The binder covered a largely helical surface of co-chaperone YbbN from Emiliania huxleyi, where alanine, valine, leucine and isoleucine side chains lay among polar and charged groups. The starting design was a 65-residue minibinder that met this surface with two helices.

Target sequence: DDQLSAAQDLVADLTKNHAADLEAPPAIAAVALAVDAPEGGRPVSELRLALEADRDDHAARYELAQRLLVSGEQADAIDELLLIVRRDKAWSDGAARLLLLKVFDALGSGHELTKKGRRRLSNFLNI

Starting binder sequence: SEEREIRKAAGRQELPTLVVAMDKVERKLKEAEKKGNKKKARRLRRLLRALKRMYRETARKIEAL

Predicted structure:
């Protein structure tokens, strides 16, 4: 409750202060970590170890992809999400495919990662 | 032009960060709805709407660059 209330106050402040919109990423990351109890998930090194133990741990792979996106490792994040789609496209109601589409939208149609990622996604889905 | 490209690159990183934030809130919202926690679900819906608004405004500003 306190974490959620603090997150709501932070977003409200950022929305009011338009001049600070481009300074939002650390605050937004803090919001995401605050609502993701217990404490923002595992560090990347632990997630990679979990995947070495179980390559089909899609929940760990999804979490890894989210951490990679926040840290700016967008190519690696897309690779991880595509592996989920390739191995089990229906996992978590298609969550990996849906997140990929949002990431491509965020990067923009002209972005190299978007162009390549959309081709790879289409190939894995046979469309 | 160089400053414009730098601001575009910064905005392109901010949008994926917002995508992750919205995704995490959406997953928490689904959990709260499954558990019948109406108070938490209501707060998460407010947060998600605010994040979606911030995403649209950020994307619009990047397009204007």
């Amino acid at each position: 409750d306190d974490q959620l209330s603090a997150a709501q106050d932070l977003v409200a402040d950022l929305t009011k202060n338009h001049a600070a919109d481009l300074e939002a990423p650390p605050a937004i990351a803090a919001v995401a970590l605050a609502v993701d109890a217990p404490e923002g998930g595992r560090p990347v090194s632990e997630l990679r170890l979990a995947l070495e133990a179980d390559r089909d741990d899609h929940a760990a792979r999804y979490e890894l992809a989210q951490r990679l996106l926040v840290s700016g490792e967008q190519a690696d994040a897309i690779d991880e999400l595509l592996l989920i789609v390739r191995r089990d496209k229906a996992w978590s109601d298609g969550a990996a495919r849906l997140l990929l589409l949002k990431v491509f939208d965020a990067l923009g149609s002209g972005h190299e990662l978007t162009k390549k990622g959309r081709r790879r996604l289409s190939n894995f889905l046979n469309i | 032009s160089e400053e414009r490209e730098i601001r575009k690159a910064a905005g392109r990183q901010e949008l994926p960060t917002l995508v992750v934030a919205m995704d995490k809130v959406e997953r928490k919202l689904k959990e709260a709805e499954k558990k019948g926690n109406k108070k938490k679900a209501r707060r998460l819906r407010r947060l998600l709407r605010a994040l979606k608004r911030m995403y649209r405004e950020t994307a619009r500003k990047i397009e204007a660059l």

All structures and binding outcomes described here were predicted computationally, and none was measured. Each step mutated the current lead, the best binder so far, and was compared with it.

## Step 1: Asp23Asn and Tyr55Val

Asp23Asn with Tyr55Val ranked far lower than the starting design. On binder helix 1, Asp23 had hydrogen-bonded to target Tyr62 and Gln66. On helix 2, Tyr55 had rested on target Ala106 and hydrogen-bonded to its backbone. The variant could not be placed reliably, perhaps because asparagine changes the bonding pattern and valine lacks tyrosine's reach and hydroxyl.

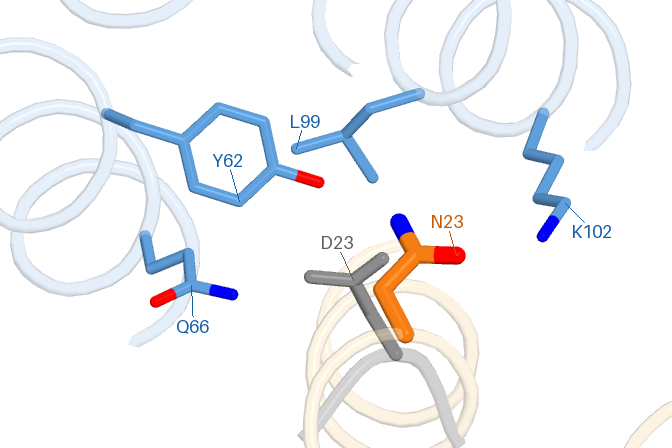
Asp23Asn overlaid on the earlier pose, with the old side chain gray, the new one orange, and target Tyr62, Gln66, Leu99 and Lys102 blue. The close-ups each come from a single predicted structure, whose polar contacts are dashed; the text follows the consensus of the predictions, so the two can differ.

## Step 2: Lys40Phe and Tyr55His

Lys40Phe and Tyr55His brought a large predicted loss. Binder Lys40, on helix 2, had only grazed target Leu4, so suspicion fell more on the shorter histidine failing to reach target Ala106. No dependable pose was available to check this.

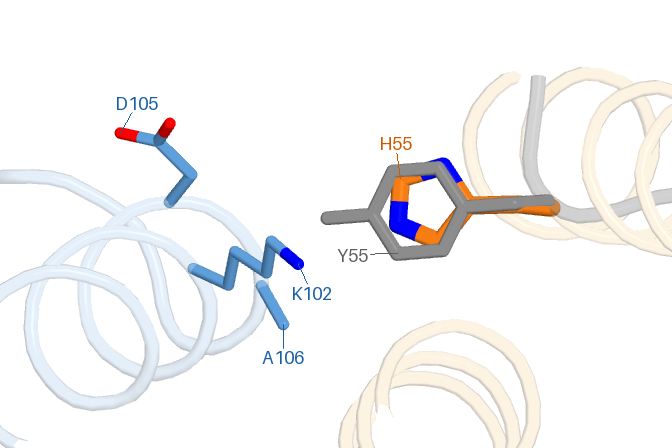
Tyr55His beside target Lys102, Asp105 and Ala106.

## Step 3: Val20Tyr and Glu26Lys

Combining Val20Tyr and Glu26Lys was computed to be strongly unfavorable, and the binding mode became uncertain. On binder helix 1, Val20 had nestled against target Gln66, Leu69 and Val70, while Glu26 formed a salt bridge with target Lys102. Tyrosine may have been too bulky, and the new lysine would be expected to repel that former partner.

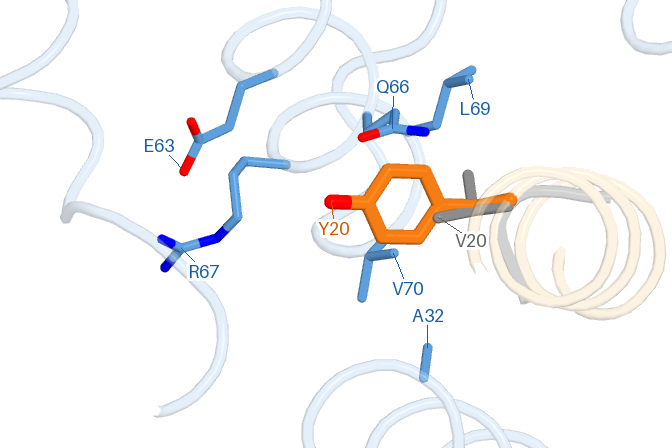
Val20Tyr overlaid on the earlier pose, near target Gln66, Leu69 and Val70.

## Step 4: Thr17Ile and Lys28Arg

Thr17Ile with Lys28Arg, both on helix 1, ranked higher and became the current lead. Where threonine had touched target Ile28, isoleucine also reached Ala29 and Val70. Arginine kept lysine's contact with target Val35, hydrogen-bonded to its backbone and touched Pro38. Either the wider nonpolar packing or the new bond could have outweighed the loss of binder Gln13's hydrogen bonds to target Leu69, Val70 and Gln74.

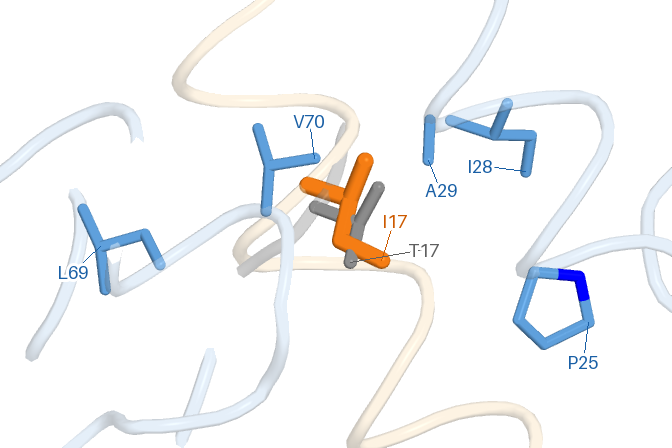
Thr17Ile among target Ile28, Ala29 and Val70.

## Step 5: Val20Phe and Lys24Glu

A large predicted loss followed Val20Phe and Lys24Glu, with no trustworthy placement of the binder. An aromatic ring again may have crowded valine's site. Binder Lys24 had made a salt bridge with target Asp36 and a hydrogen bond to Gln66, so glutamate probably introduced charge repulsion as well.

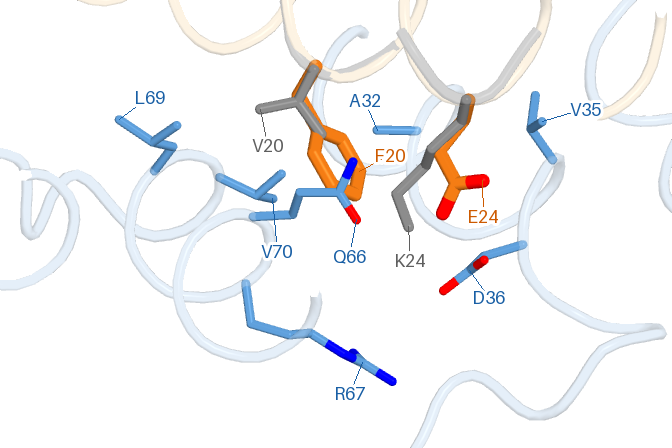
Val20Phe and Lys24Glu overlaid on the earlier pose, near target Asp36, Gln66, Leu69 and Val70.

## Step 6: Glu14Leu and Ala21Gly

The variant carrying Glu14Leu and Ala21Gly ranked far lower. On binder helix 1, Glu14 had lain against target Ala24, Pro25 and Ile28, and binder Ala21 against target Ala32. Glycine removes a packing methyl group and tends to weaken helices, but the complex was too uncertain to show what had changed.

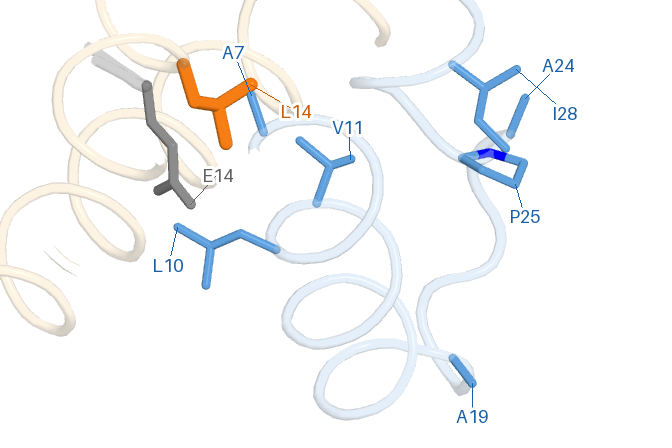
Glu14Leu with target Ala24, Pro25 and Ile28.

## Step 7: Glu14Ile and Arg28Gln

Glu14Ile plus Arg28Gln was computed to be highly unfavorable. Of glutamate's target partners, isoleucine retained only Pro25. Glutamine preserved the hydrogen bond to the target's Val35 backbone but gave up packing against Val35 and Pro38. Binder Pro16 and Leu47 also lost contacts, suggesting a generally looser fit.

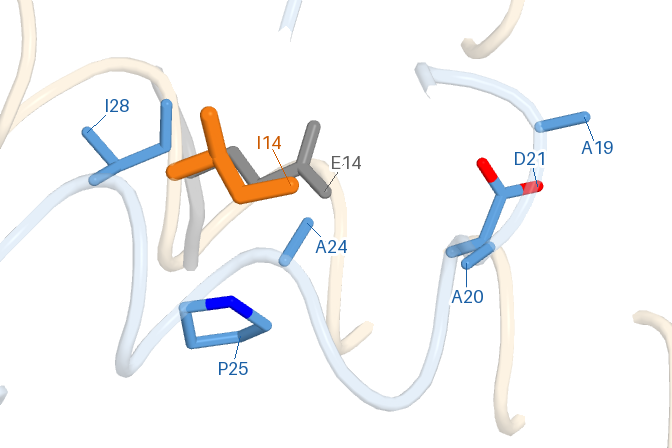
Glu14Ile near target Ala24, Pro25 and Ile28.

## Step 8: Ala10Val and Glu31Leu

Ala10Val and Glu31Leu, on helix 1, left the ranking essentially unchanged and were not kept. Valine settled against target Pro25, which alanine had only brushed. Leucine removed a negative charge near target Glu39 but found no stable partner. Both changes looked chemically helpful, so these positions may have mattered little.

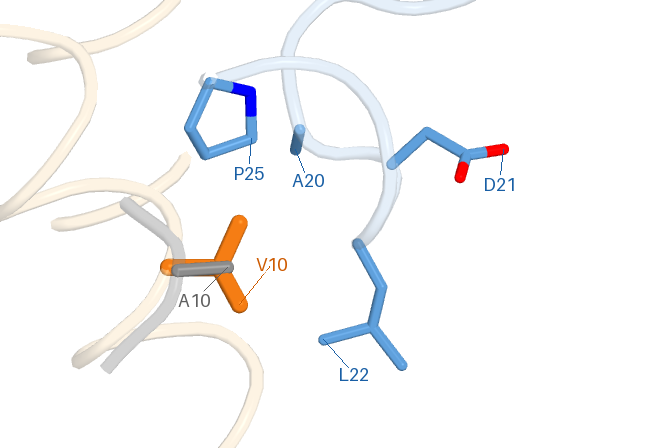
Ala10Val near target Leu22 and Pro25.

## Step 9: Glu14Trp and Arg43Leu

Glu14Trp with Arg43Leu gave a predicted loss. On binder helix 2, Arg43 had leaned on target Leu4 and hydrogen-bonded to Ser5 and Gln8, bonds that a leucine side chain cannot make. Neither new residue held a lasting target contact, and added packing between binder Arg27 and target Tyr62 apparently did not compensate.

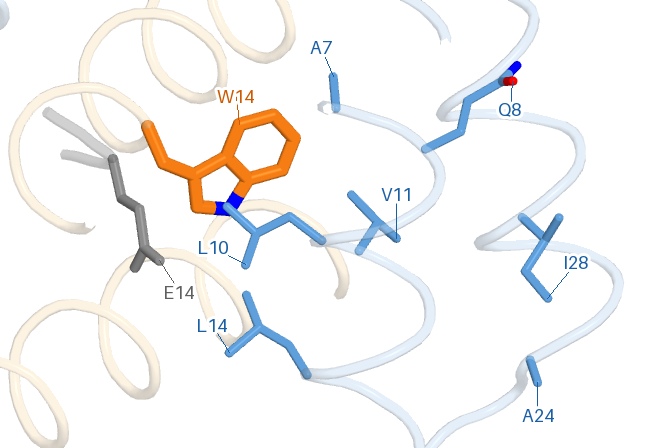
Glu14Trp with target Val11, Ala24 and Ile28.

## Step 10: Leu18Gly and Arg28Leu

With Leu18Gly and Arg28Leu, the design ranked far lower. Binder Leu18, on helix 1, had covered target Ile28, and binder Arg28 had held target Val35. Both positions disengaged and the binder moved, also pulling its Glu14 and Ile17 off target Ile28. Lost nonpolar packing was a plausible cause.

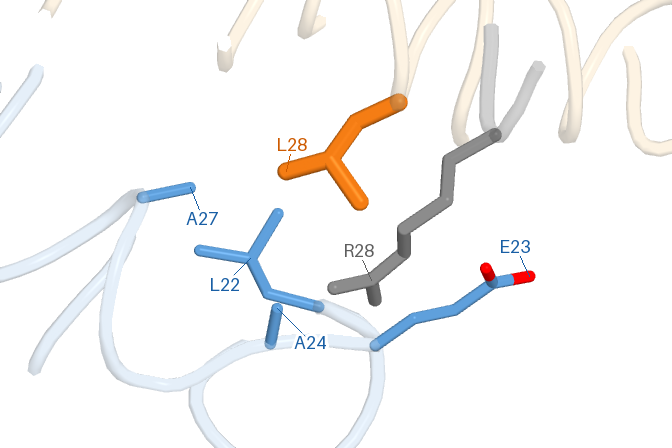
Arg28Leu with the old binder overlaid on the new pose, near target Leu22, Glu23, Ala24 and Ala27.

## Step 11: Glu14Asp and Tyr55Ser

Glu14Asp and Tyr55Ser were computed to be very unfavorable, leaving no credible pose. Both shortened a side chain, possibly withdrawing binder position 14 from the target's Ala24, Pro25 and Ile28, and position 55 from target Ala106.

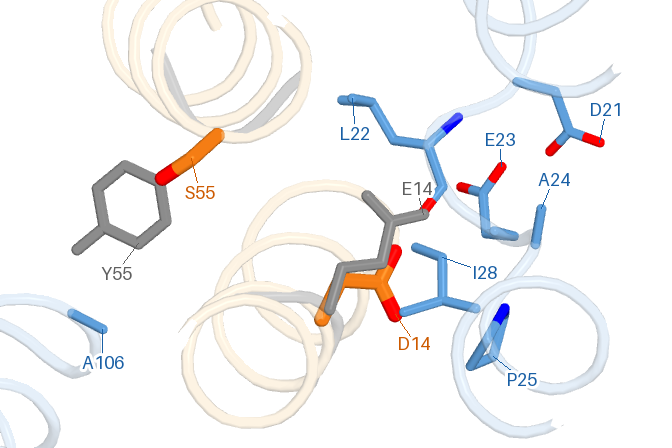
Glu14Asp and Tyr55Ser with target Ala24, Pro25, Ile28 and Ala106.

## Step 12: Arg43Tyr and Arg46Leu

Arg43Tyr and Arg46Leu, on helix 2, produced a large predicted loss. Tyrosine lost arginine's hydrogen bonds and merely skimmed target Leu10 and Val35. Binder position 46 gave up its faint contact with target Gln8. The binder shifted, and the accompanying loss of packing at its Pro16, Ile17 and Ala21 probably contributed.

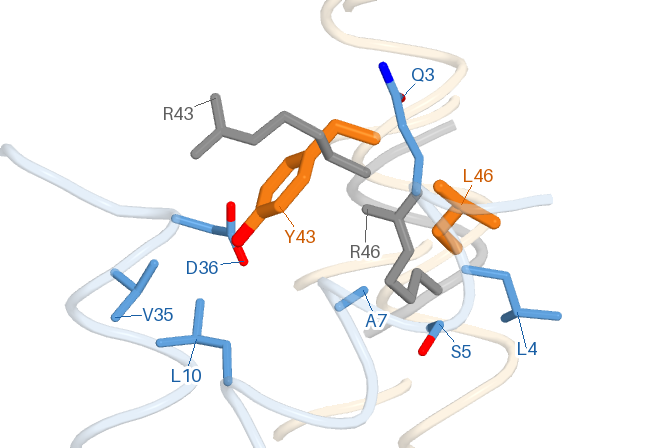
Arg43Tyr and Arg46Leu with target Leu4, Ser5, Leu10 and Val35.

## Step 13: Ile17Thr and Arg43Leu

Ile17Thr together with Arg43Leu ranked lower. Threonine kept target Ile28 but lost Ala29 and Val70, while binder Gln13 recovered its hydrogen bonds. Leucine scarcely reached target Gln8. The result was compatible with a benefit from isoleucine, although losing arginine's bonds could equally have explained it.

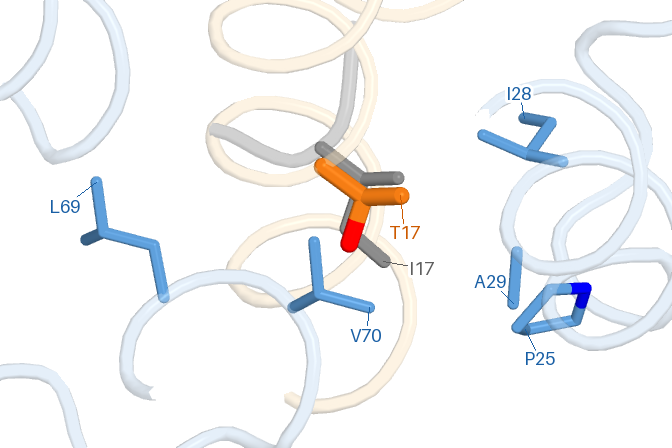
Ile17Thr among target Ile28, Ala29 and Val70.

## Step 14: Lys40Arg and Leu47Glu

Lys40Arg with Leu47Glu was computed to be unfavorable. Lysine had hardly touched target Asp1, and arginine made no persistent contact. On helix 2, binder Leu47 had packed against target Ala7, Gln8 and Val11, whereas glutamate disengaged and the pose changed. A charge probably suited that mostly nonpolar patch poorly.

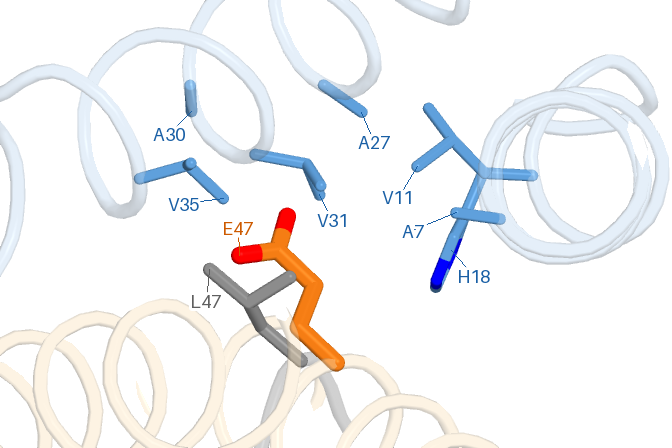
Leu47Glu with target Ala7, Val11 and Val31.

## Step 15: Leu18Glu and Tyr55Pro

Leu18Glu and Tyr55Pro ranked far lower, and no reliable complex emerged. Glutamate put a charge where leucine had met target Ile28. Proline removed the ring that had rested on target Ala106 and may have distorted binder helix 2.

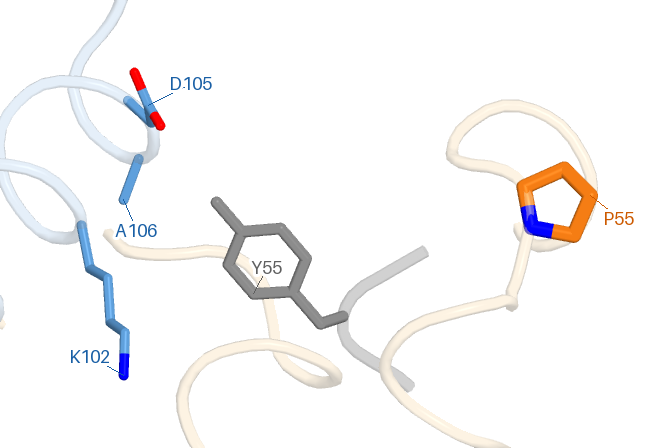
Tyr55Pro overlaid on the earlier pose, beside target Lys102, Asp105 and Ala106.

## Step 16: Pro16Ile and Lys40Arg

Pro16Ile and Lys40Arg gave a large predicted gain, making this variant the current lead. On helix 1, proline had touched target Ala106 and Leu107, and isoleucine extended that packing to Leu69 and Val103. Binder Gln13 regained its hydrogen bonds, although binder Ile17 and Ala21 lost some packing. Since arginine again had no steady target partner, better filling of the nonpolar site by isoleucine was the likelier cause, but it was not tested alone.

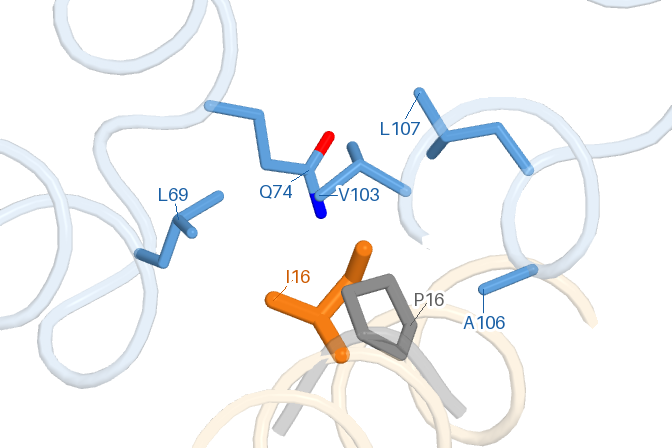
Pro16Ile among target Leu69, Val103, Ala106 and Leu107.

## Step 17: Ala21Leu and Val25Thr

Ala21Leu with Val25Thr, on helix 1, was computed to be about neutral and was not carried forward. Leucine turned alanine's marginal contacts into packing against target Val31 and Ala32. Threonine brushed target Val35, where valine had made no steady contact. Binder Arg28 gained a salt bridge with target Asp36, but binder Ile17, Leu18 and Lys24 lost packing, so the changes may have cancelled.

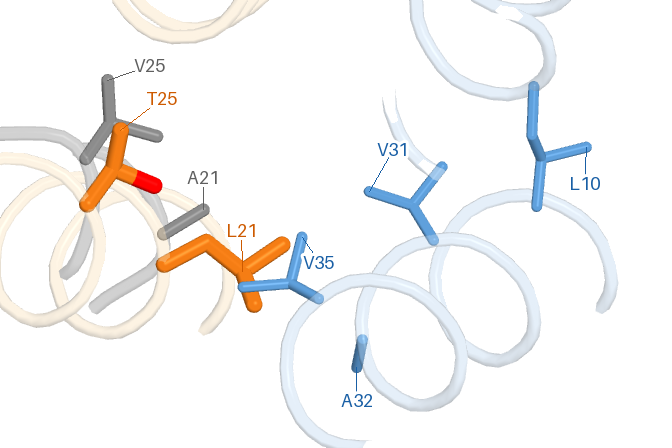
Ala21Leu and Val25Thr near target Val31, Ala32 and Val35.

## The final design and the target's preferences

The best design came from step 16. It carried Pro16Ile, Thr17Ile, Lys28Arg and Lys40Arg, ranked far higher than the start and had a confidently predicted interface.

Final binder sequence: SEEREIRKAAGRQELIILVVAMDKVERRLKEAEKKGNKKRARRLRRLLRALKRMYRETARKIEAL

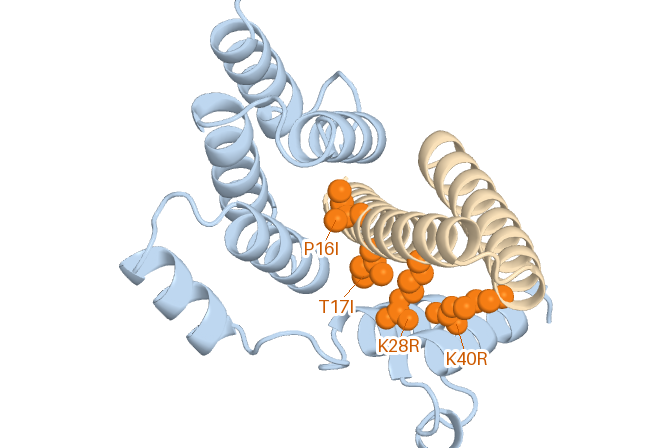
The final complex, with the target pale blue, the binder pale orange and side chains that differ from the start as orange spheres.

The predictions favored aliphatic side chains along binder helix 1, which carried most of the interface. Ile16 sat among target Leu69, Val103, Ala106 and Leu107, binder Ile17 and Leu18 covered target Ile28, and the compact binder Val20 met target Gln66, Leu69 and Val70.

Polar contacts framed this core. Binder Gln13 bonded to target Gln74 and the backbone of Leu69 and Val70, binder Asp23 to target Tyr62 and Gln66, and binder Arg12 to the target's Leu107 backbone. Binder Glu26 paired with target Lys102, and on helix 2, Tyr55 offered both packing and a hydrogen bond to target Ala106.

Because mutations came in pairs, preferences at single positions remained inferences. Every variant replacing binder Glu14, Arg28, Arg43 or Tyr55 ranked lower, although neither arginine was among the final design's main contacts. The predictions favored keeping these residues and avoiding aromatic rings at binder position 20, charge reversals at 24 and 26, glycine at 18 and 21, and acidic side chains at 18 and 47.